Designing a nanobody against a regulatory protein from Streptomyces sp. PRh5

Target sequence: MEDAMPIHRRTFPGEPQQLRAARSWTRATLNGHPHSEDAALIVTELGTNALMHTASGDPAGAFHVALTVSELTVTIAVTDSGDAKTSSHLASRR

Starting nanobody, numbered sequentially along the chain: QVQLVESGGGLVQAGGSLRLSCAASGSIADADFIGWYRQAPGKQRELVAAIVLGILTQYADSVKGRFTLSRDNAKNTVYLQMNSLKPEDTAVYYCNVWDDNSYWGQGTQVTVSS

In silico complex, binder last:
């Protein structure tokens, strides 16, 4: 039986100060992971894009972050309160 | 407490340029977020340019390549250089700074005529 890869999710209000919270949450969630710092930067980038994208015209909107984690990989997905979804995949080489 | 005062708005012909300034009454060097928003009549406020956590500068797709955000920490001032202006850029532009608190200016009107 194959173990499920952990998926960590959190929704953040669509406010600029929540970009720091999303970055900090990502670093804490991935503490010790080889991609921890790169993932935190990507979450900040994708979260900022969510604030600027179509649904970001509504300051009361939100963005949802999902981290799918294995020993060597992290897949980052950010969904805003519209219908836009962006993702990035981080993998160790070899 | 930080006060923000925007300036540099005005009436400009399409294709022209303006530079907006946002002067802060205190230091903004350690701000978590520095951004420019705009709001056109009858529309929701939108974020057009931001410096995030001091390490990331991003622009809305509608202004990418035309607007440049910069800052002068010695003067506690943030700038938005707006080039190749279009009538759809007509709006009130607001400066926003976040640290532990959120600060907003009162806005400066930009009007782009065709």
């Amino acid at each position: 039986m194959e173990d499920a890869m952990p998926i960590h999710r959190r929704t953040f209000p669509g406010e600029p100060q929540q970009l720091r919270a999303a970055r900090s949450w990502t670093r804490a969630t991935l503490n010790g992971h080889p991609h921890s710092e790169d993932a935190a930067l990507i979450v900040t980038e994708l979260g900022t894009n969510a604030l600027m994208h179509t649904a970001s015209g509504d300051p009361a909107g939100a963005f949802h972050v999902a981290l799918t984690v294995s020993e060597l990989t992290v897949t980052i997905a950010v969904t805003d309160s519209g219908d836009a979804k962006t993702s990035s995949h981080l993998a160790s080489r070899r | 407490q930080v006060q923000l005062v925007e300036s540099g708005g005005g009436l400009v012909q399409a294709g022209g340029s303006l530079r907006l300034s946002c002067a802060a009454s205190g230091s903004i060097a350690d701000a978590d977020f520095i951004g420019w928003y705009r709001q056109a009549p009858g529309k929701q406020r939108e974020l057009v340019a931001a410096i995030v956590l001091g390490i990331l500068t991003q622009y809305a797709d509608s202004v990418k390549g035309r607007f440049t955000l910069s800052r002068d920490n010695a003067k506690n001032t943030v700038y938005l250089q707006m080039n190749s202006l279009k009538p759809e850029d007509t709006a009130v532009y607001y400066c926003n700074v976040w640290d532990d608190n959120s600060y907003w200016g009162q806005g400066t009107q930009v009007t782009v005529s065709s």

All structures here are computer models, so every effect on binding should be read as a prediction rather than a measurement.

1. L56->F is predicted to be harmless, about level with the starting design, which remains the template (the best design so far, on which edits are made). In the binder's CDR2, L56 lies against target T44 and E45, and the larger ring also reaches target L41. Contacts elsewhere are both gained and lost, with no clear net benefit.

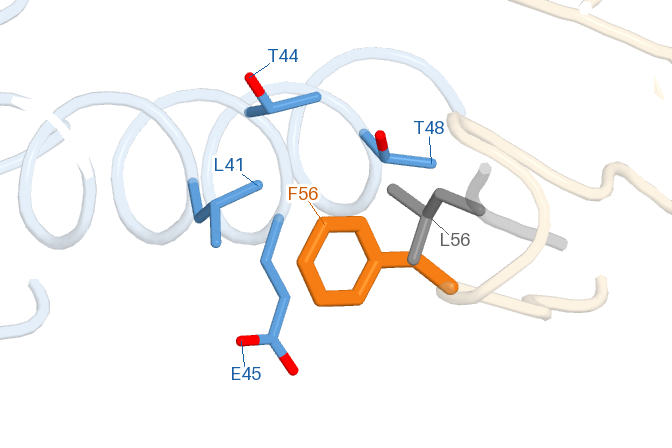
L56->F near target L41, T44, E45 and T48, with the old side chain gray, the new one orange and target residues blue. The close-ups each come from a single predicted structure, whose polar contacts are dashed; a bond that most other predictions lack is treated as absent in the text.

2. F33->M + W98->Y comes out behind in the prediction. In CDR1, methionine keeps the contact that F33 makes with target P16. In CDR3, tyrosine also touches P16 but loses the tryptophan's contact with target Q17. Less aromatic surface against this helix may be the cost, though neither edit can be blamed alone.

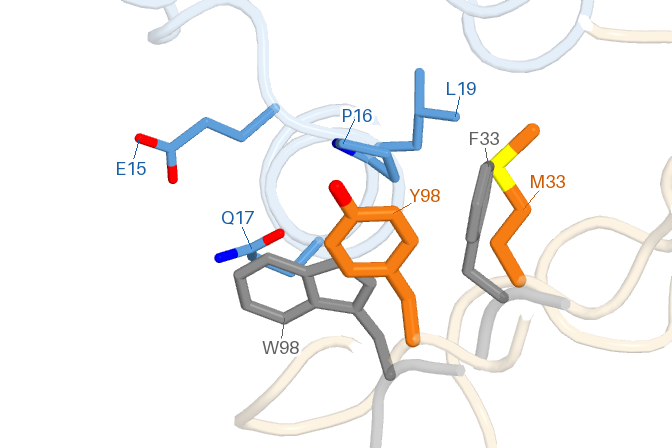
F33->M + W98->Y beside target E15, P16, Q17 and L19.

3. A29->S + Q58->T is expected to hurt, and the model finds no reliable placement for the binder. A29 in CDR1 has no stable target contact, whereas Q58 in CDR2 hydrogen-bonds to the backbone of target E45 and rests against T48 and M52. Threonine is probably too short to make that bond, but the pair leaves this unproven.

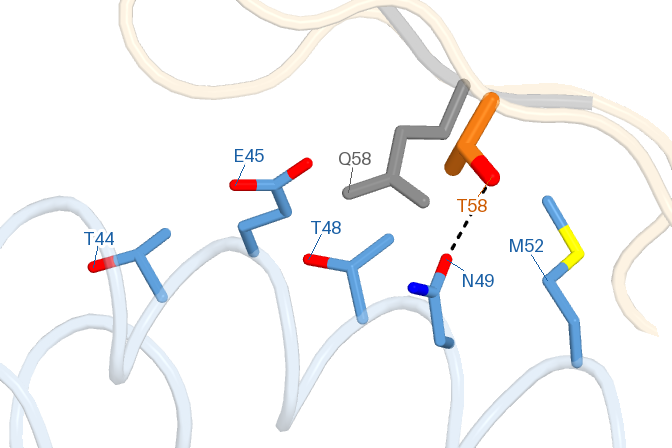
Q58->T with target T44, E45, T48, N49 and M52.

4. F33->W + A50->Y is predicted to be very damaging. Binder F33 sits against target P16, and A50 in CDR2 only grazes target M52. With both side chains enlarged, no convincing complex forms in the model. Crowding at either position could be responsible.

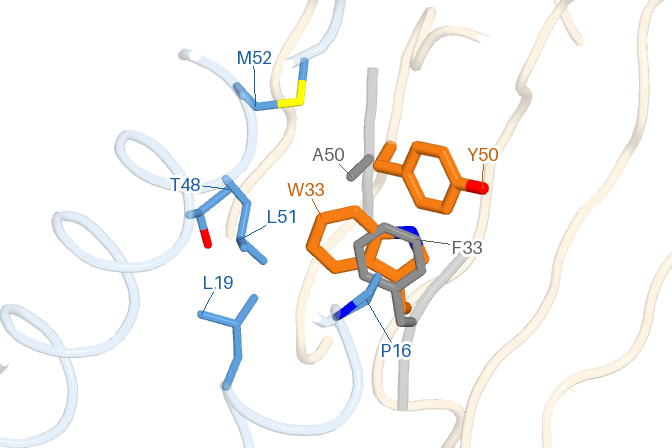
F33->W + A50->Y near target P16, L19, T48, L51 and M52.

5. D32->Q is expected to reduce affinity sharply. In the template, this CDR1 aspartate forms a salt bridge with target R20. Glutamine can hydrogen-bond but is uncharged, and the binder's placement becomes uncertain, suggesting that the negative charge helps anchor the loop.

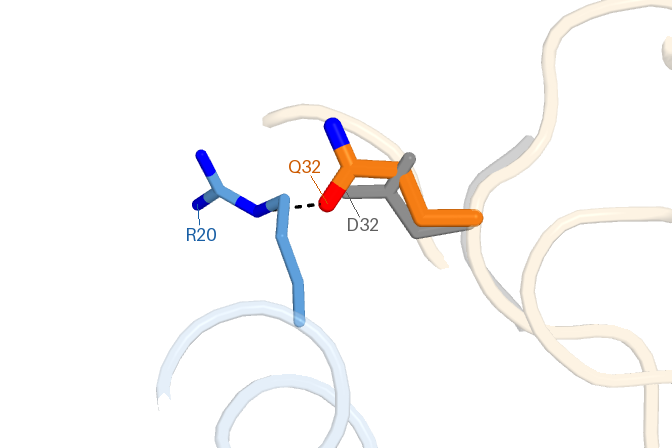
D32->Q beside target R20.

6. L53->R is predicted to be harmful, leaving no well-defined binding arrangement. L53 in CDR2 lies along target R20 and R23, whose long aliphatic stems can accommodate a leucine. An arginine brings positive charge to an already positive patch, so repulsion is a plausible cause.

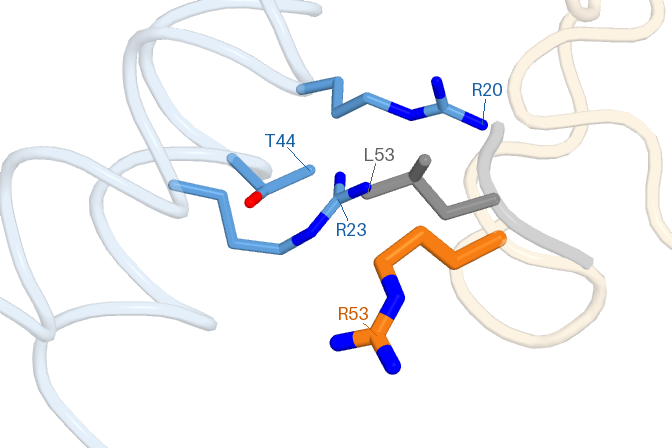
L53->R among target R20, R23 and T44.

7. F33->V comes out far behind in the prediction, with no dependable docking. Aromatic rings stack well against proline, as binder F33 may do with target P16. Valine is still hydrophobic, but it is short and branched and probably cannot cover the same surface.

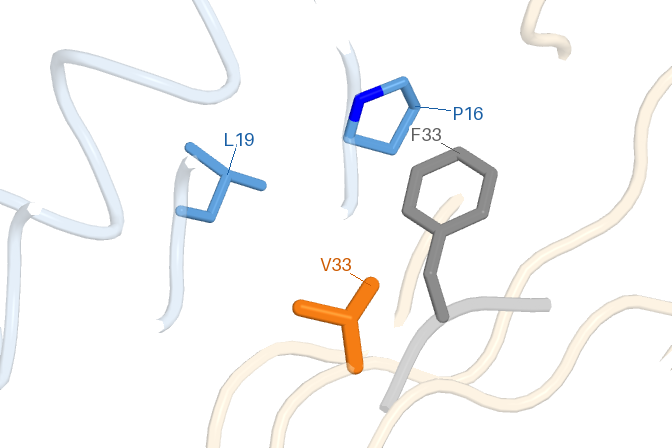
F33->V next to target P16 and L19.

8. V52->P + Y59->W is expected to hurt badly, and the binder no longer settles convincingly. Both positions are in CDR2, where V52 nestles against target L19 and T48, while Y59 only brushes target M52. Proline could distort the backbone and tryptophan adds bulk, but their effects cannot be separated.

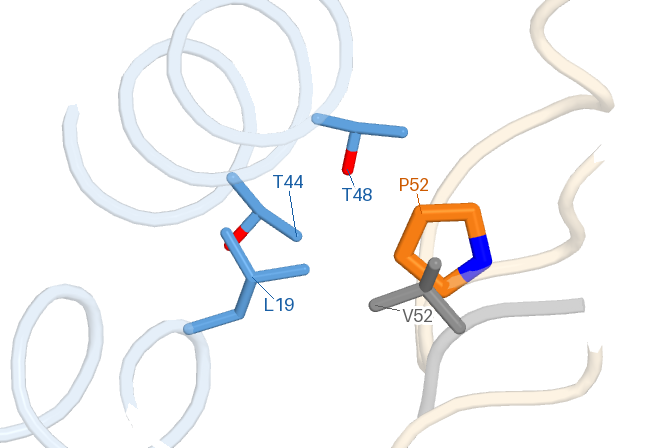
V52->P with target L19, T44 and T48.

9. V52->I is predicted to be damaging. Isoleucine adds just one carbon to the binder's valine, yet the modeled complex becomes unreliable. The space beside target L19 and T48 appears to leave little room for growth.

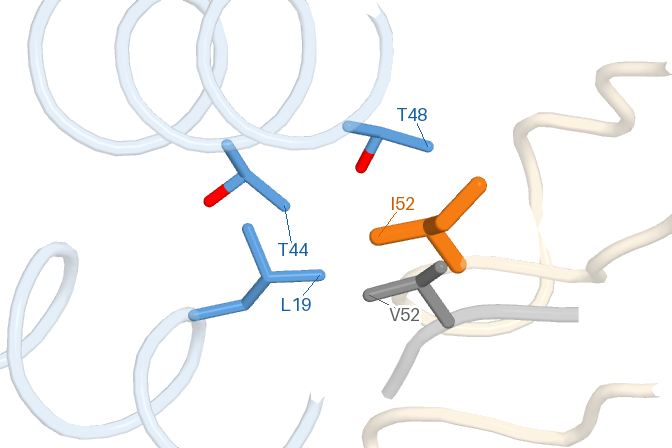
V52->I with target L19, T44 and T48.

10. For A50->G + V52->Y, the prediction is a large drop in affinity, without a trustworthy arrangement of the chains. Glycine removes a methyl group that hardly meets target M52, while tyrosine puts a large ring where valine fits against target L19 and T48. The ring is the likelier problem, though this design alone cannot show it.

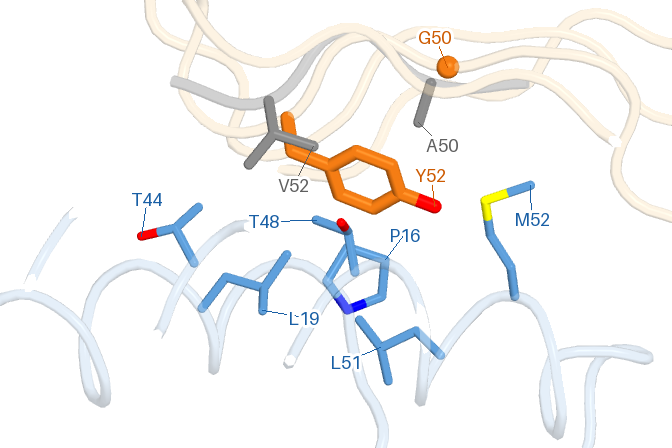
A50->G + V52->Y near target P16, L19, T44, T48, L51 and M52.

11. F33->I is predicted to be very harmful, and the model cannot place the binder with confidence. Isoleucine is larger than the valine of design 7 but does no better. This suggests that target P16 suits the reach or flat face of phenylalanine, and that hydrophobicity alone is insufficient.

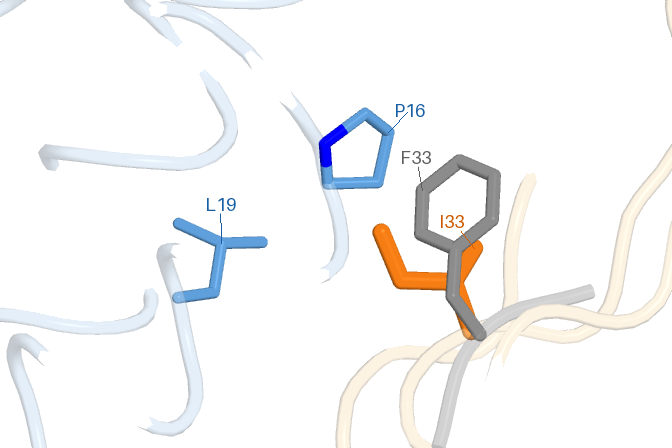
F33->I next to target P16 and L19.

12. V52->Y falls far behind the template in the prediction, again with uncertain docking. Tyrosine is therefore enough to produce a loss like that of design 10, without the edit at binder position 50. Together with the isoleucine result, this points to a size limit beside target L19 and T48.

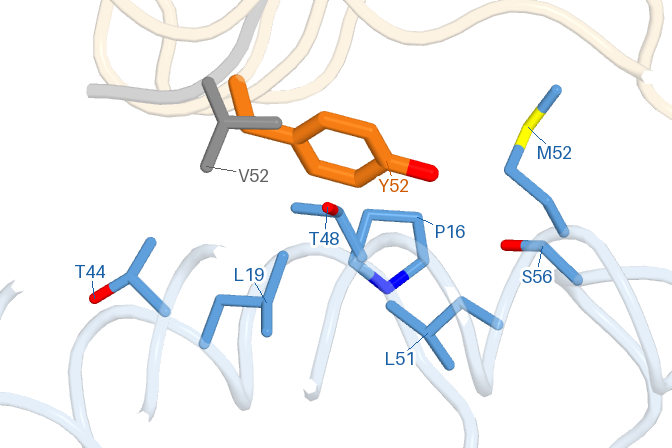
V52->Y among target P16, L19, T44, T48, L51, M52 and S56.

13. D32->P + L56->F is expected to reduce affinity greatly, and no credible complex emerges. L56->F, facing target T44 and E45, is tolerated alone in design 1, so suspicion falls on the proline. It cannot form a salt bridge with target R20 and may also reshape CDR1.

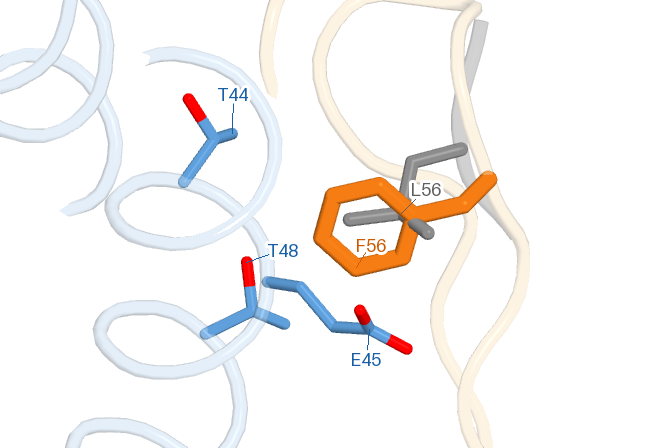
L56->F beside target T44, E45 and T48.

14. L56->H comes out behind in the prediction. Histidine keeps the contact with target E45 but loses T44, and binder Q58 loses target M52. Since leucine and phenylalanine both reach T44, this position seems to prefer a nonpolar side chain that can meet the threonine's methyl group.

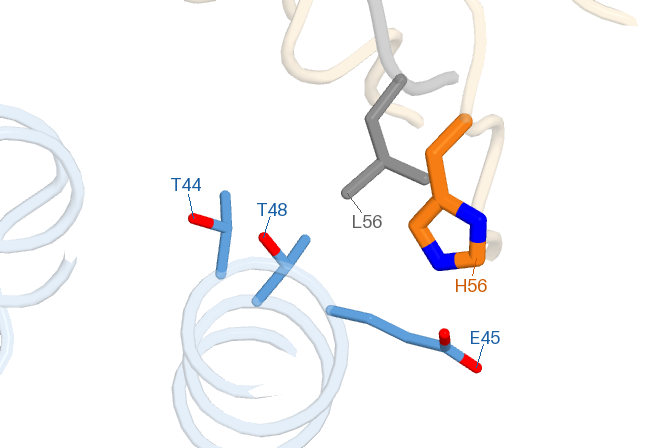
L56->H beside target T44, E45 and T48.

15. D32->A + F33->V is predicted to be harmful, and the binder shifts on the target. Alanine touches target P16 in place of the salt bridge to R20, while valine only skims P16, L19 and M52. Binder D30 gains a backbone hydrogen bond with target R20, and binder L53 reaches target L19 and T44. However, binder V52, Q58 and W98 lose target L19, M52 and Q17, respectively. The shift may explain why the loss is milder than with F33->V alone.

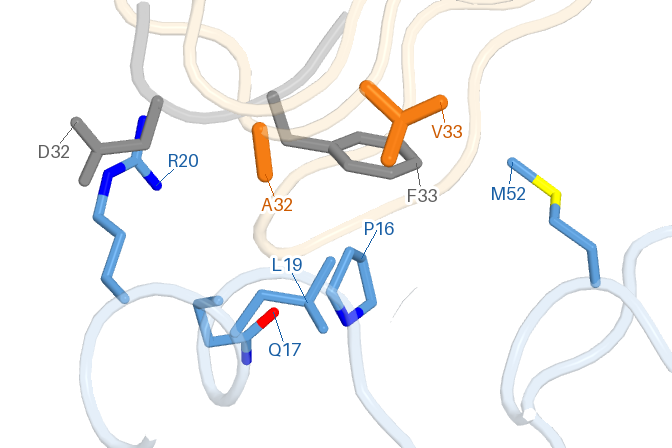
D32->A + F33->V near target P16, Q17, L19, R20 and M52.

16. D32->I is expected to hurt, leaving the binder's position in doubt. Isoleucine offers no charge to pair with target R20, which fits the other losses at this position. The contacts do not explain why it fares less badly than glutamine.

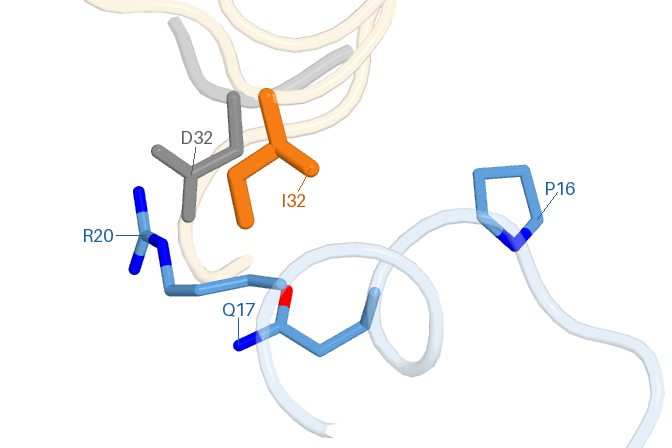
D32->I with target P16, Q17 and R20.

17. D32->E is predicted to be advantageous and becomes the new template. Glutamate keeps the salt bridge with target R20 and, being one carbon longer, also pairs with R23. Binder L47, L53 and L56 gain contact with target L51, T44 and L41, respectively, while binder L53 loses target R20 and binder W98 loses target P16. Glutamine has similar length but does poorly in design 5, so the gain probably depends on charge as well as reach.

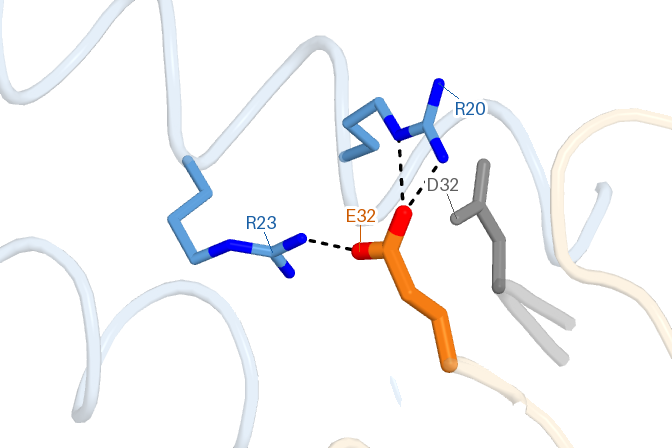
D32->E beside target R20 and R23.

18. V52->T + W98->V comes out ahead of the E32 template in the prediction, and both edits are carried forward. Threonine, close to valine in size, stays against target T48 but gives up L19. At binder position 98, valine keeps target Q17 but drops the contact that tryptophan makes with R20 in that template. Binder D61 also loses target H53. These losses do not explain the improvement, and neither edit can take the credit alone.

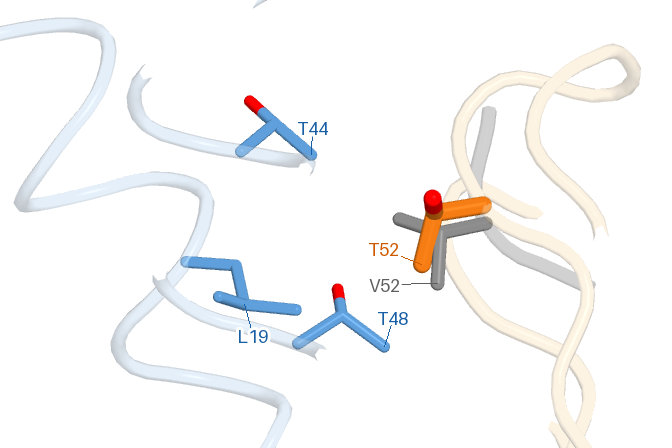
V52->T with target L19, T44 and T48.

19. A50->S + L53->G is predicted to be very damaging, with no secure placement of the binder. A50 has only marginal contact with target T48 and M52, whereas L53 now rests against target R23 and T44. Glycine removes that side chain and may loosen CDR2, although the serine could also contribute.

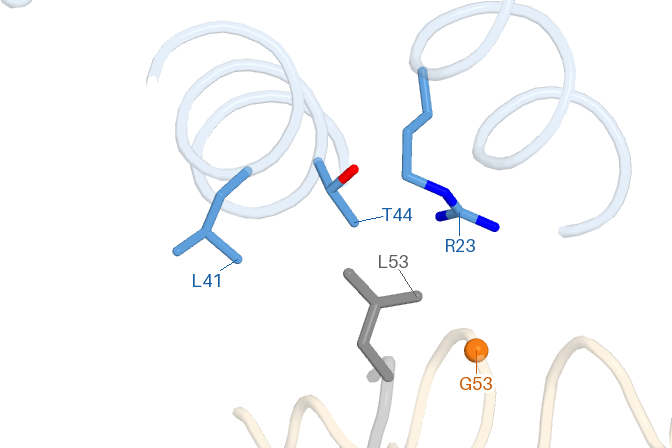
L53->G near target R23, L41 and T44.

Design 18 is the best overall. It carries D32->E + V52->T + W98->V and comes out far ahead of the starting nanobody in the prediction, although confidence in its modeled interface is only moderate.

Final sequence: QVQLVESGGGLVQAGGSLRLSCAASGSIADAEFIGWYRQAPGKQRELVAAITLGILTQYADSVKGRFTLSRDNAKNTVYLQMNSLKPEDTAVYYCNVVDDNSYWGQGTQVTVSS

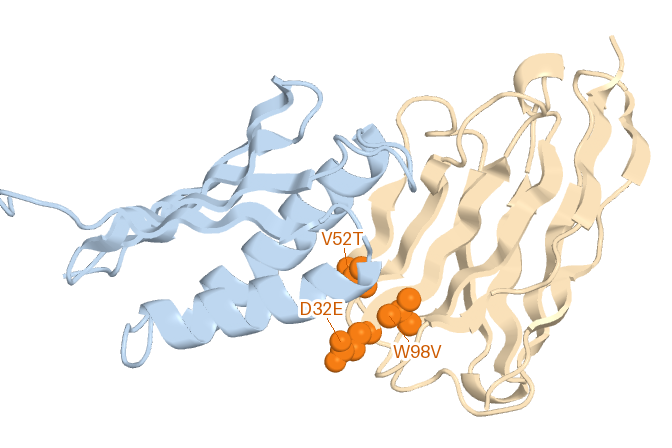
The whole final complex, with the target pale blue, the binder pale orange and side chains that differ from the start as orange spheres.

The predictions favor a binder that covers two helical stretches of the target, P16 to R23 and T44 to M52. On the first, they favor negative charge facing the arginines. Binder E32 pairs with target R20 and R23, and binder D100 also pairs with R20 in the final model. Binder F33 supplies a ring against target P16 and L19, while binder V98 and S102 meet target Q17, so a large aromatic at position 98 is not essential.

On the second stretch, the predictions favor close, largely nonpolar contact. Binder position 52 suits a small side chain against target T48, either valine or, alongside V98, threonine. Binder L53 spans target R23 and T44, and leucine or phenylalanine at binder position 56 covers target T44 and E45. Binder Q58 hydrogen-bonds to the backbone of target E45 and touches T48 and M52. From the framework, binder L47 meets target L51 and M52, and binder Q44 meets the target's loop residue D58.

On the binder, the predictions argue against an uncharged residue at position 32, a branched aliphatic at 33, anything bulkier than valine at 52, positive charge at 53 and histidine at 56. Shortening Q58 or replacing L53 with glycine also looks risky, though each is tested only alongside another edit.